Mutating a nanobody against a histidine triad nucleotide-binding protein

The target was the histidine triad nucleotide-binding protein of Entamoeba histolytica.

Target sequence: MADSCIFCKIAQKQIPSTIVYEDDEIFAFKDINPIAPIHILVIPKQHIASLNEITEENEAFIGKVLYKVSLIGKKECPEGYRVVNNIGEDAGQTVKHIHFHILGGKKLAWDKL

Starting nanobody, numbered sequentially along the chain: QVQLQESGGGLVQAGGSLRLSCTTSGFKDEISIDSWFRQAPGEEREFVGAILSQNEQSDYADSVKGRFTISRDNAKNTFYLQMNSLKTEDTAVYYCARTYHAAALGDYQVWGQGTQVTVSS

All structures and outcomes described here were predicted by computation, and none was measured in an experiment.

The first mutant, D107W in CDR3, ranked about level with the starting design, which remained the current lead. Binder Asp107 had hydrogen-bonded to target His99 and His101. Tryptophan instead lay against target Phe7, Ile32, Leu41 and Val95 and bonded to Asp31, so new nonpolar contact may have just offset the lost polar bonds.

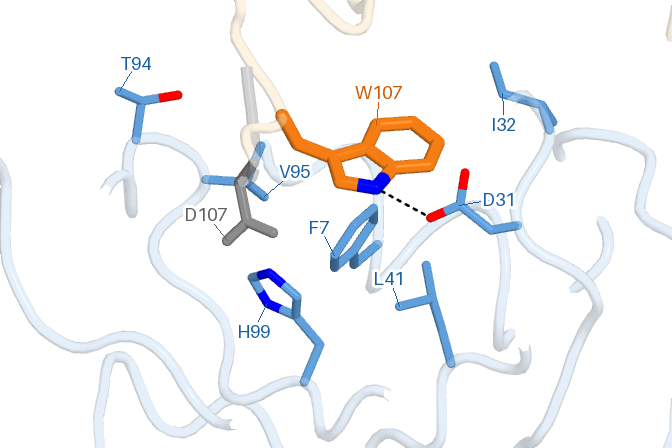
D107W, with the old side chain gray, the new one orange, and target residues including Phe7, Asp31 and His99 blue. Only one of the repeated predictions is pictured each time, with dashes for its possible hydrogen bonds; the discussion ignores those that don't recur across predictions.

Y100N+H101N+G106Q, all in CDR3, ranked worse, and the mutant could not be placed reliably on the target. Of the replaced residues, only His101 had made substantial contact, with target Phe7, Phe29, Asp31, Ile32 and Leu41. Removing its ring from this largely hydrophobic patch was a plausible cause, though not an isolated one.

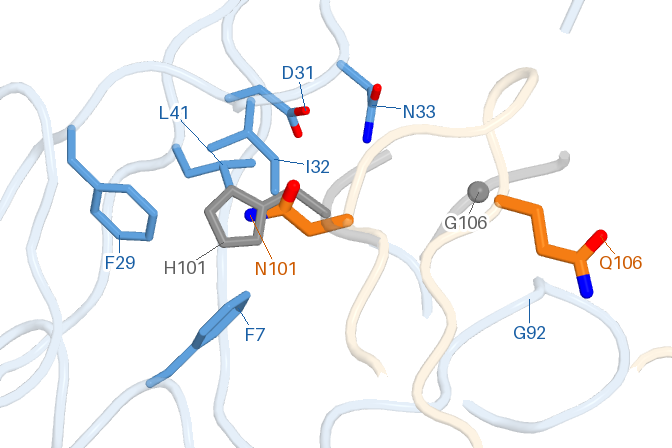
H101N and G106Q, with target residues including Phe7, Ile32 and Gly92.

S35M+Y100L+H101V, spanning CDR1 and CDR3, also ranked worse and gave no dependable complex. Binder Ser35 and Tyr100 had only grazed the target. Valine may have been too short to replace the histidine ring, but the three effects could not be separated.

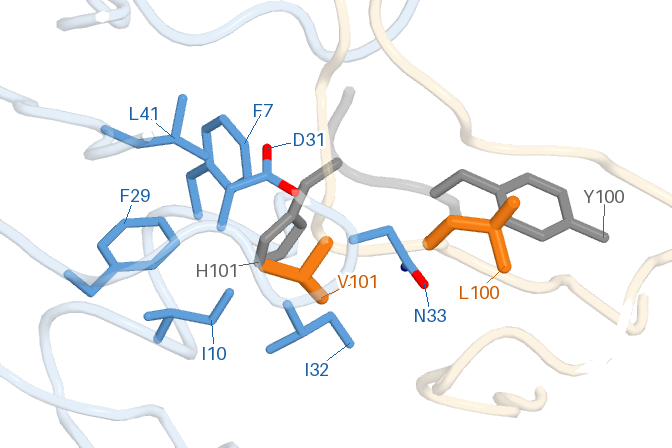
H101V and Y100L, with target residues including Phe7, Asn33 and Leu41.

With A102T in CDR3, the design ranked worse. Alanine had sat at the edge of target Asp31 and Ile35. A branched side chain may have fitted poorly there, although the mutant's placement was too uncertain to tell.

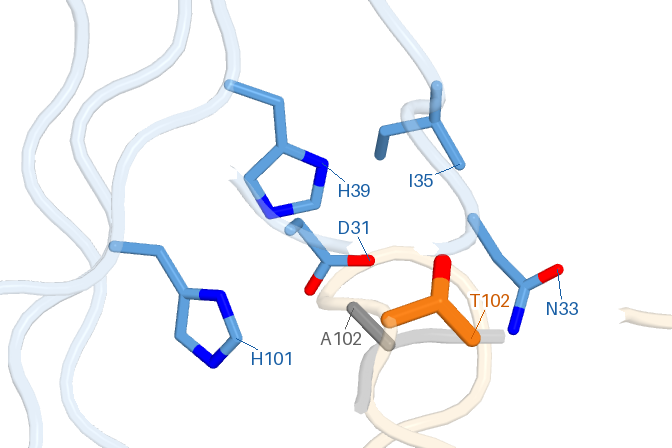
A102T, with target residues including Asp31 and Ile35.

The CDR2 mutation D59N left the ranking essentially unchanged and was not kept. Asparagine preserved the contact with target Gln14 and added hydrogen bonds to the backbone of Lys13 and Gln14. Losses elsewhere, including binder His101 against target Leu41, may have cancelled the gain.

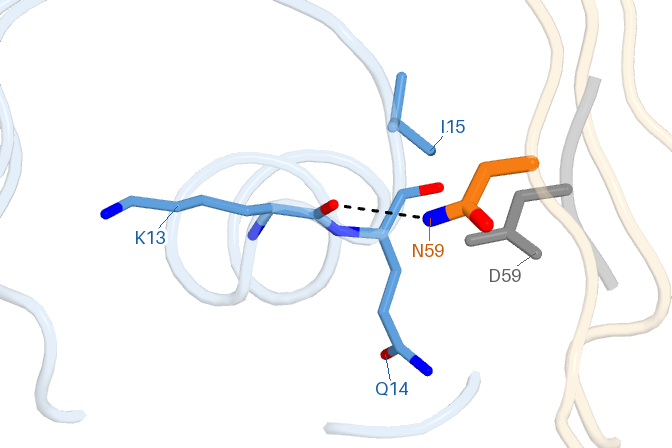
D59N, with target Lys13, Gln14 and Ile15.

E30G in CDR1 ranked worse. Glutamate had rested against target Asn33, and with glycine no trustworthy arrangement emerged. Lost contact or a looser loop might have mattered in this particular background.

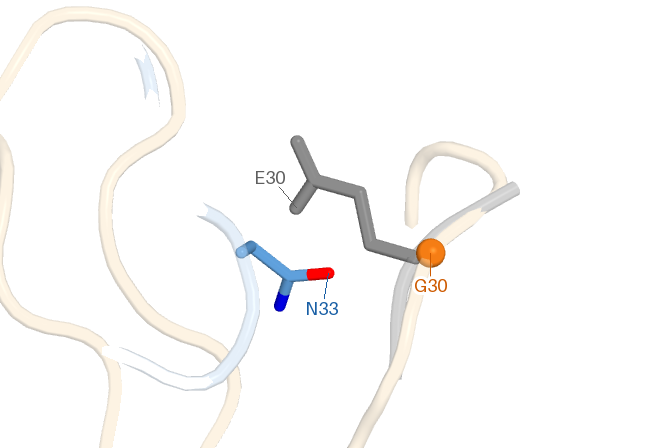
E30G, with target Asn33.

I31N+T99F+H101S ranked far better and became the current lead. In CDR1, Asn31 kept isoleucine's contacts with target Ile32 and Asn33 and added a hydrogen bond to the Ile32 backbone. In CDR3, Thr99 had only brushed target Ile6 and Val95, whereas Phe99 pressed against both, as well as Phe7 and Ile32. Binder Ser101 gave up histidine's packing and bonded to target Asn33.

One reading was that the ring at binder position 99 took over part of the hydrophobic patch, freeing position 101 to be small and polar. The earlier mutants that removed the histidine had offered no substitute ring. Still, no one mutation could be given the credit.

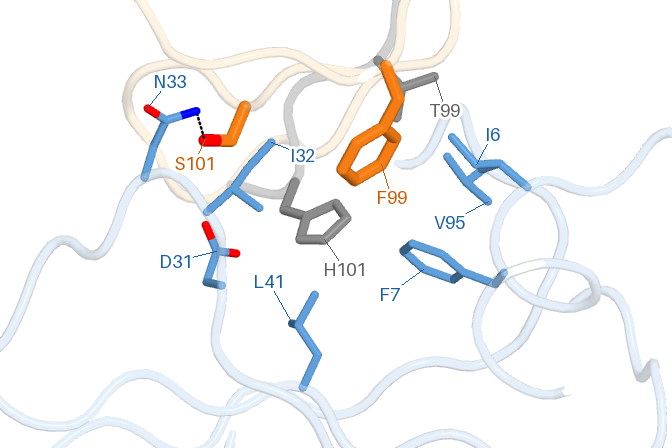
H101S and T99F, with target residues including Ile6, Phe7, Asn33 and Val95.

L52Y in CDR2 ranked far worse than the current lead. Leucine had lain against target Pro16, a good nonpolar match, and the mutant had no reliable placement. The larger tyrosine perhaps lacked room.

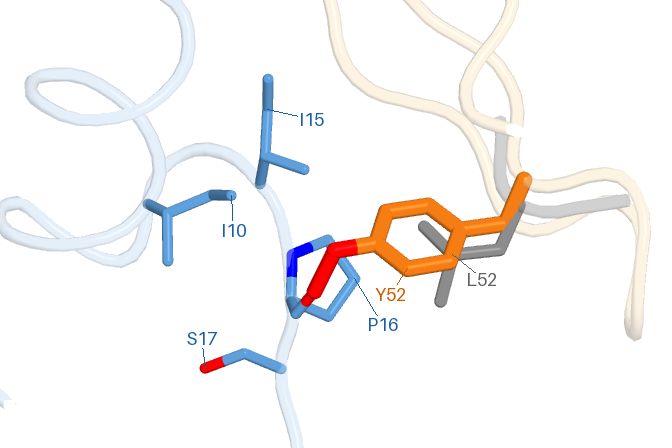
L52Y, with target Ile10, Ile15, Pro16 and Ser17.

The CDR1 mutant D29S+E30G+S32A ranked worse. These positions touched the target lightly or not at all, before and after. Elsewhere, binder Ser101 lost its hydrogen bond to target Asn33, suggesting an indirect effect through loop shape.

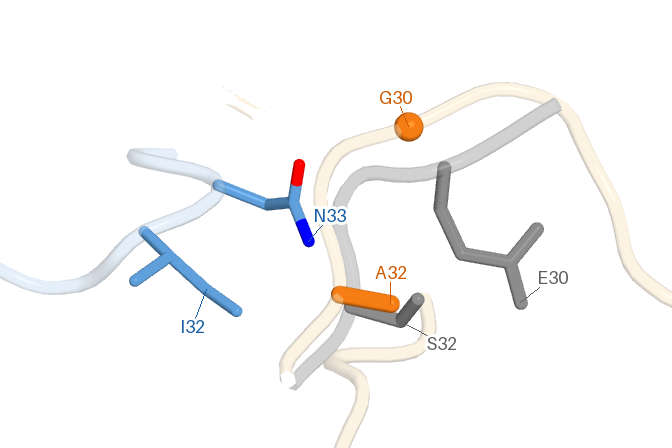
E30G and S32A, with target Ile32 and Asn33.

D107W, now made alongside Phe99, again ranked about the same and was set aside. It removed a negative charge near target Asp31, bonded to that residue, and covered target Phe7, Ile32 and Leu41. That chemistry looked favorable, but binder Ile33 and Phe47 lost contacts, possibly offsetting it.

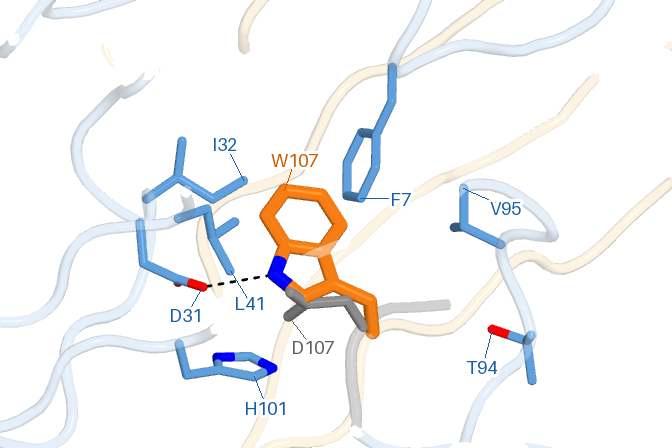
D107W, with target residues including Phe7, Asp31 and Leu41.

L105Q in CDR3 made no real difference to the ranking, and the current lead stood. Leucine had contacted target Ile35, Val84, His101 and Leu103, while glutamine merely skimmed Gly92. Binder Ala103 took over the contact with target Ile35 and a backbone bond to Asn86, so the loop apparently compensated.

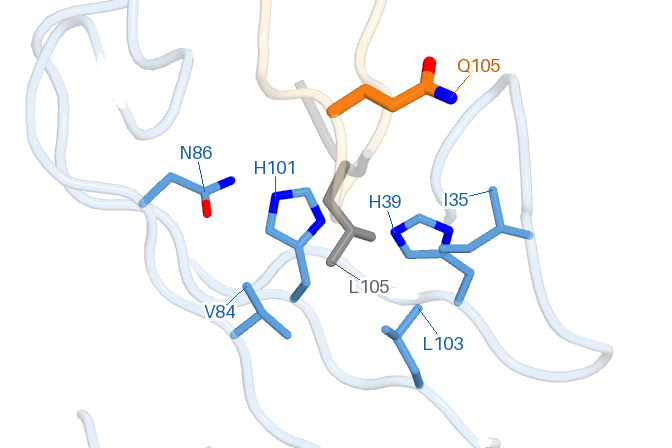
L105Q, with target residues including Ile35, Val84 and Asn86.

Y108S in CDR3 ranked slightly better and was carried forward. Tyrosine had leaned on target Thr94, and serine kept that contact while adding a hydrogen bond. A short hydroxyl side chain seemed to suit this polar neighbor. Other contacts shifted too, with binder Ala102 reaching target Leu41 and binder Leu105 leaving target Ile35.

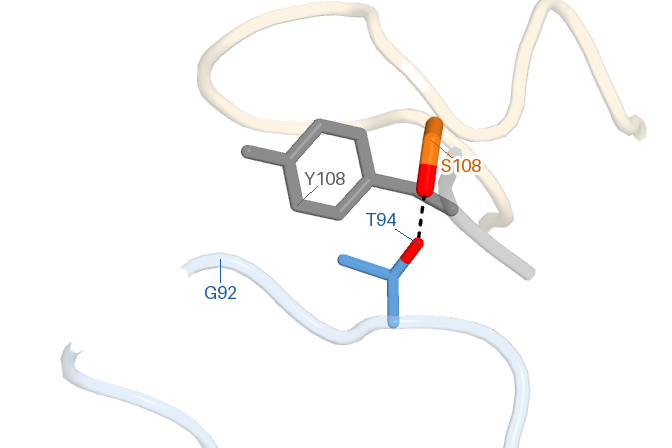
Y108S, with target Gray92 and Thr94.

L105G ranked slightly better and joined the current lead. By now Leu105 had no stable contact with the target, and glycine only just reached target Thr94. The contacts did not explain the gain.

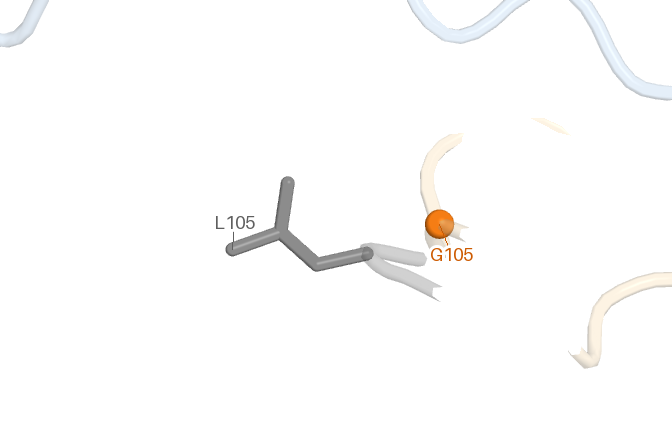
L105G, with no target residue close enough to be drawn.

The neighboring mutation G106E ranked on a par with the current lead and was dropped. Both residues only grazed target Thr94, so the added charge had no evident partner.

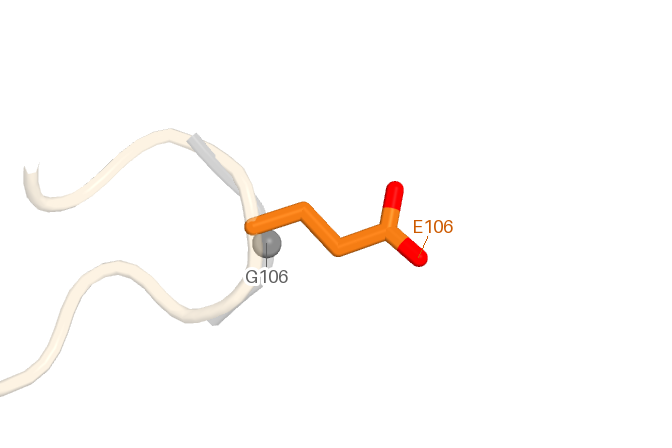
G106E, with no target residue near enough to appear.

When E30G was made on the current lead, it ranked about the same, and glutamate was retained. Contact with target Asn33 faded, but CDR3 gained backbone bonds to target Asn86 and Gly92. Since this mutation had hurt the starting design, its cost seemed to depend on the rest of the interface.

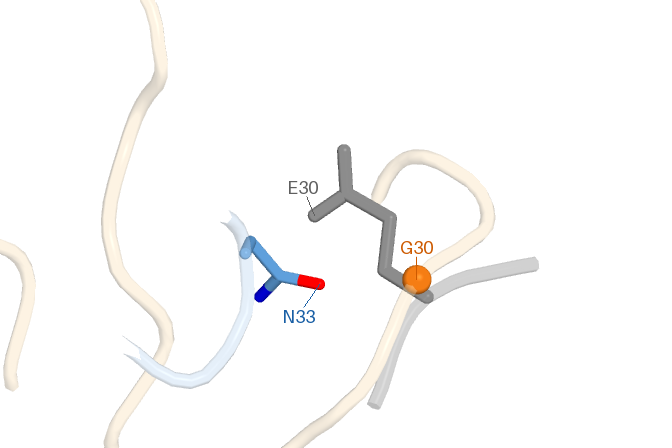
E30G, shown with target Asn33.

S32A+S58A+A102D, with one mutation in each CDR, ranked worse. The serines had been marginal contacts, but Ala102 had nestled against target Phe7, Leu41 and His99, and aspartate lost all of that. A charge probably suited this mostly nonpolar site poorly, although the other mutations could have contributed.

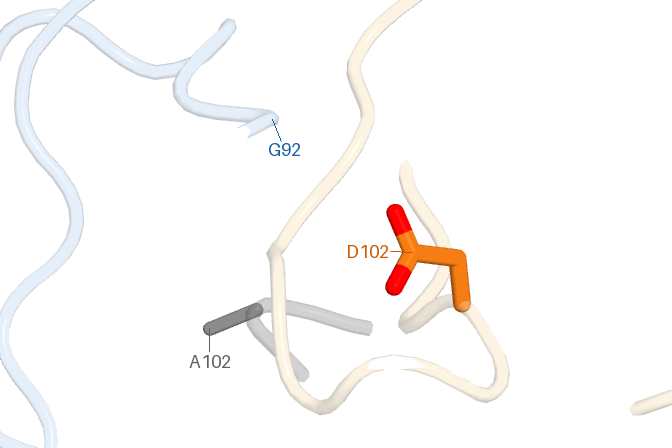
A102D, with the old binder laid onto the new pose and target Gly92 drawn.

S32A alone also ranked worse, so aspartate need not have caused the whole preceding decline. Serine and alanine both lightly touched target Ile32. However, binder Ser101 and Ser108 lost their respective bonds to target Asp31 and Thr94, hinting that the CDR1 hydroxyl helped to position CDR3.

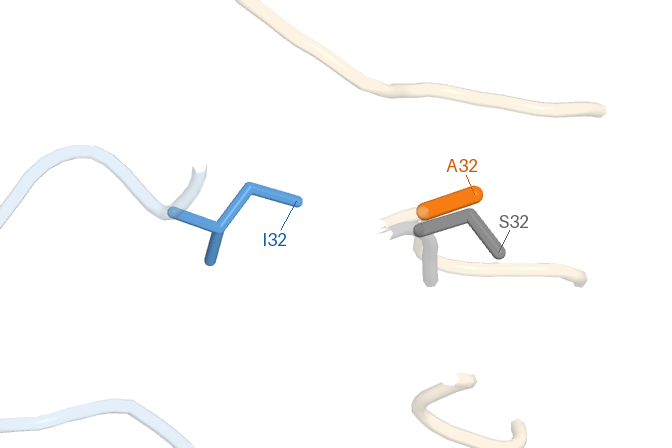
S32A, with target Ile32.

S101Y in CDR3 ranked far worse. Serine's hydrogen bond to target Asp31 gave way to broad packing against target Phe7, Ile10, Phe29, Asp31, Ile32 and Leu41, much like that of the original histidine. Meanwhile, binder Ile33 came away from target Ile15 and Ile32. With Phe99 already present, another ring may have crowded the patch and displaced other parts of the nanobody.

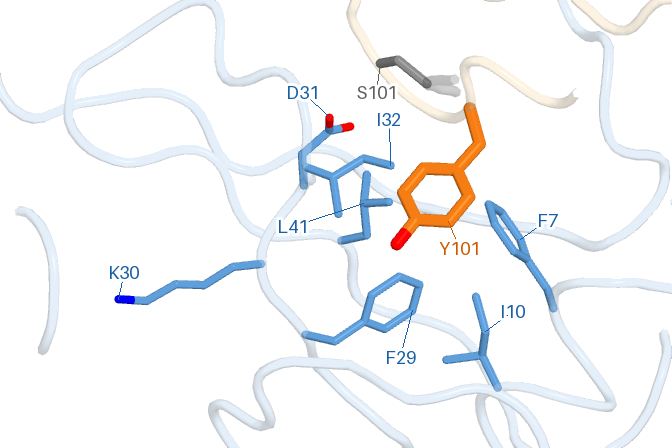
S101Y, with target residues including Phe7, Phe29, Asp31 and Leu41.

Q109P, near the end of CDR3, ranked worse. Glutamine had rested on target Ile6, which proline scarcely reached, and binder Ile33 also lost target Ile6 and Ile32. Proline's constrained backbone may have distorted the loop.

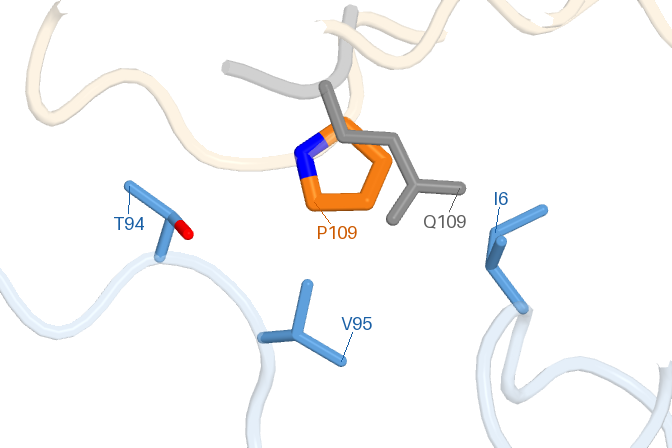
Q109P, with target Ile6, Thr94 and Val95.

The best design overall carried I31N+T99F+H101S+L105G+Y108S. It ranked far better than the start, and its interface was predicted with moderate confidence.

Final sequence: QVQLQESGGGLVQAGGSLRLSCTTSGFKDENSIDSWFRQAPGEEREFVGAILSQNEQSDYADSVKGRFTISRDNAKNTFYLQMNSLKTEDTAVYYCARFYSAAAGGDSQVWGQGTQVTVSS

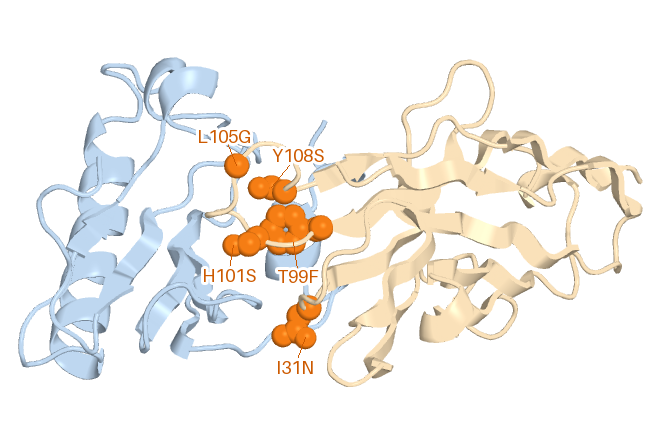
The whole final complex, with the target pale blue, the binder pale orange, and side chains that differ from the start as orange spheres.

The predictions favored nonpolar cover for the target's hydrophobic surface. Binder Phe99 lay on target Ile6, Phe7 and Val95, and the small Ala102 on target Phe7, Leu41 and His99. Binder Ile33, Ala50 and framework Phe47 gathered around target Ile15, while binder Leu52 met target Pro16. Short polar side chains supplied hydrogen bonds, from binder Asn31, Ser101 and Ser108 to the target's Ile32 backbone, Asp31 and Thr94, respectively. Serine at binder position 32 and, slightly, glycine at 105 were preferred despite making little contact.

On the binder, the predictions disfavored tyrosine at 52, tyrosine at 101 alongside Phe99, proline at 109, and threonine or possibly aspartate at 102. Overall, they favored a single aromatic ring on the patch around target Phe7 with small residues nearby, and added contacts often brought no benefit when others were lost.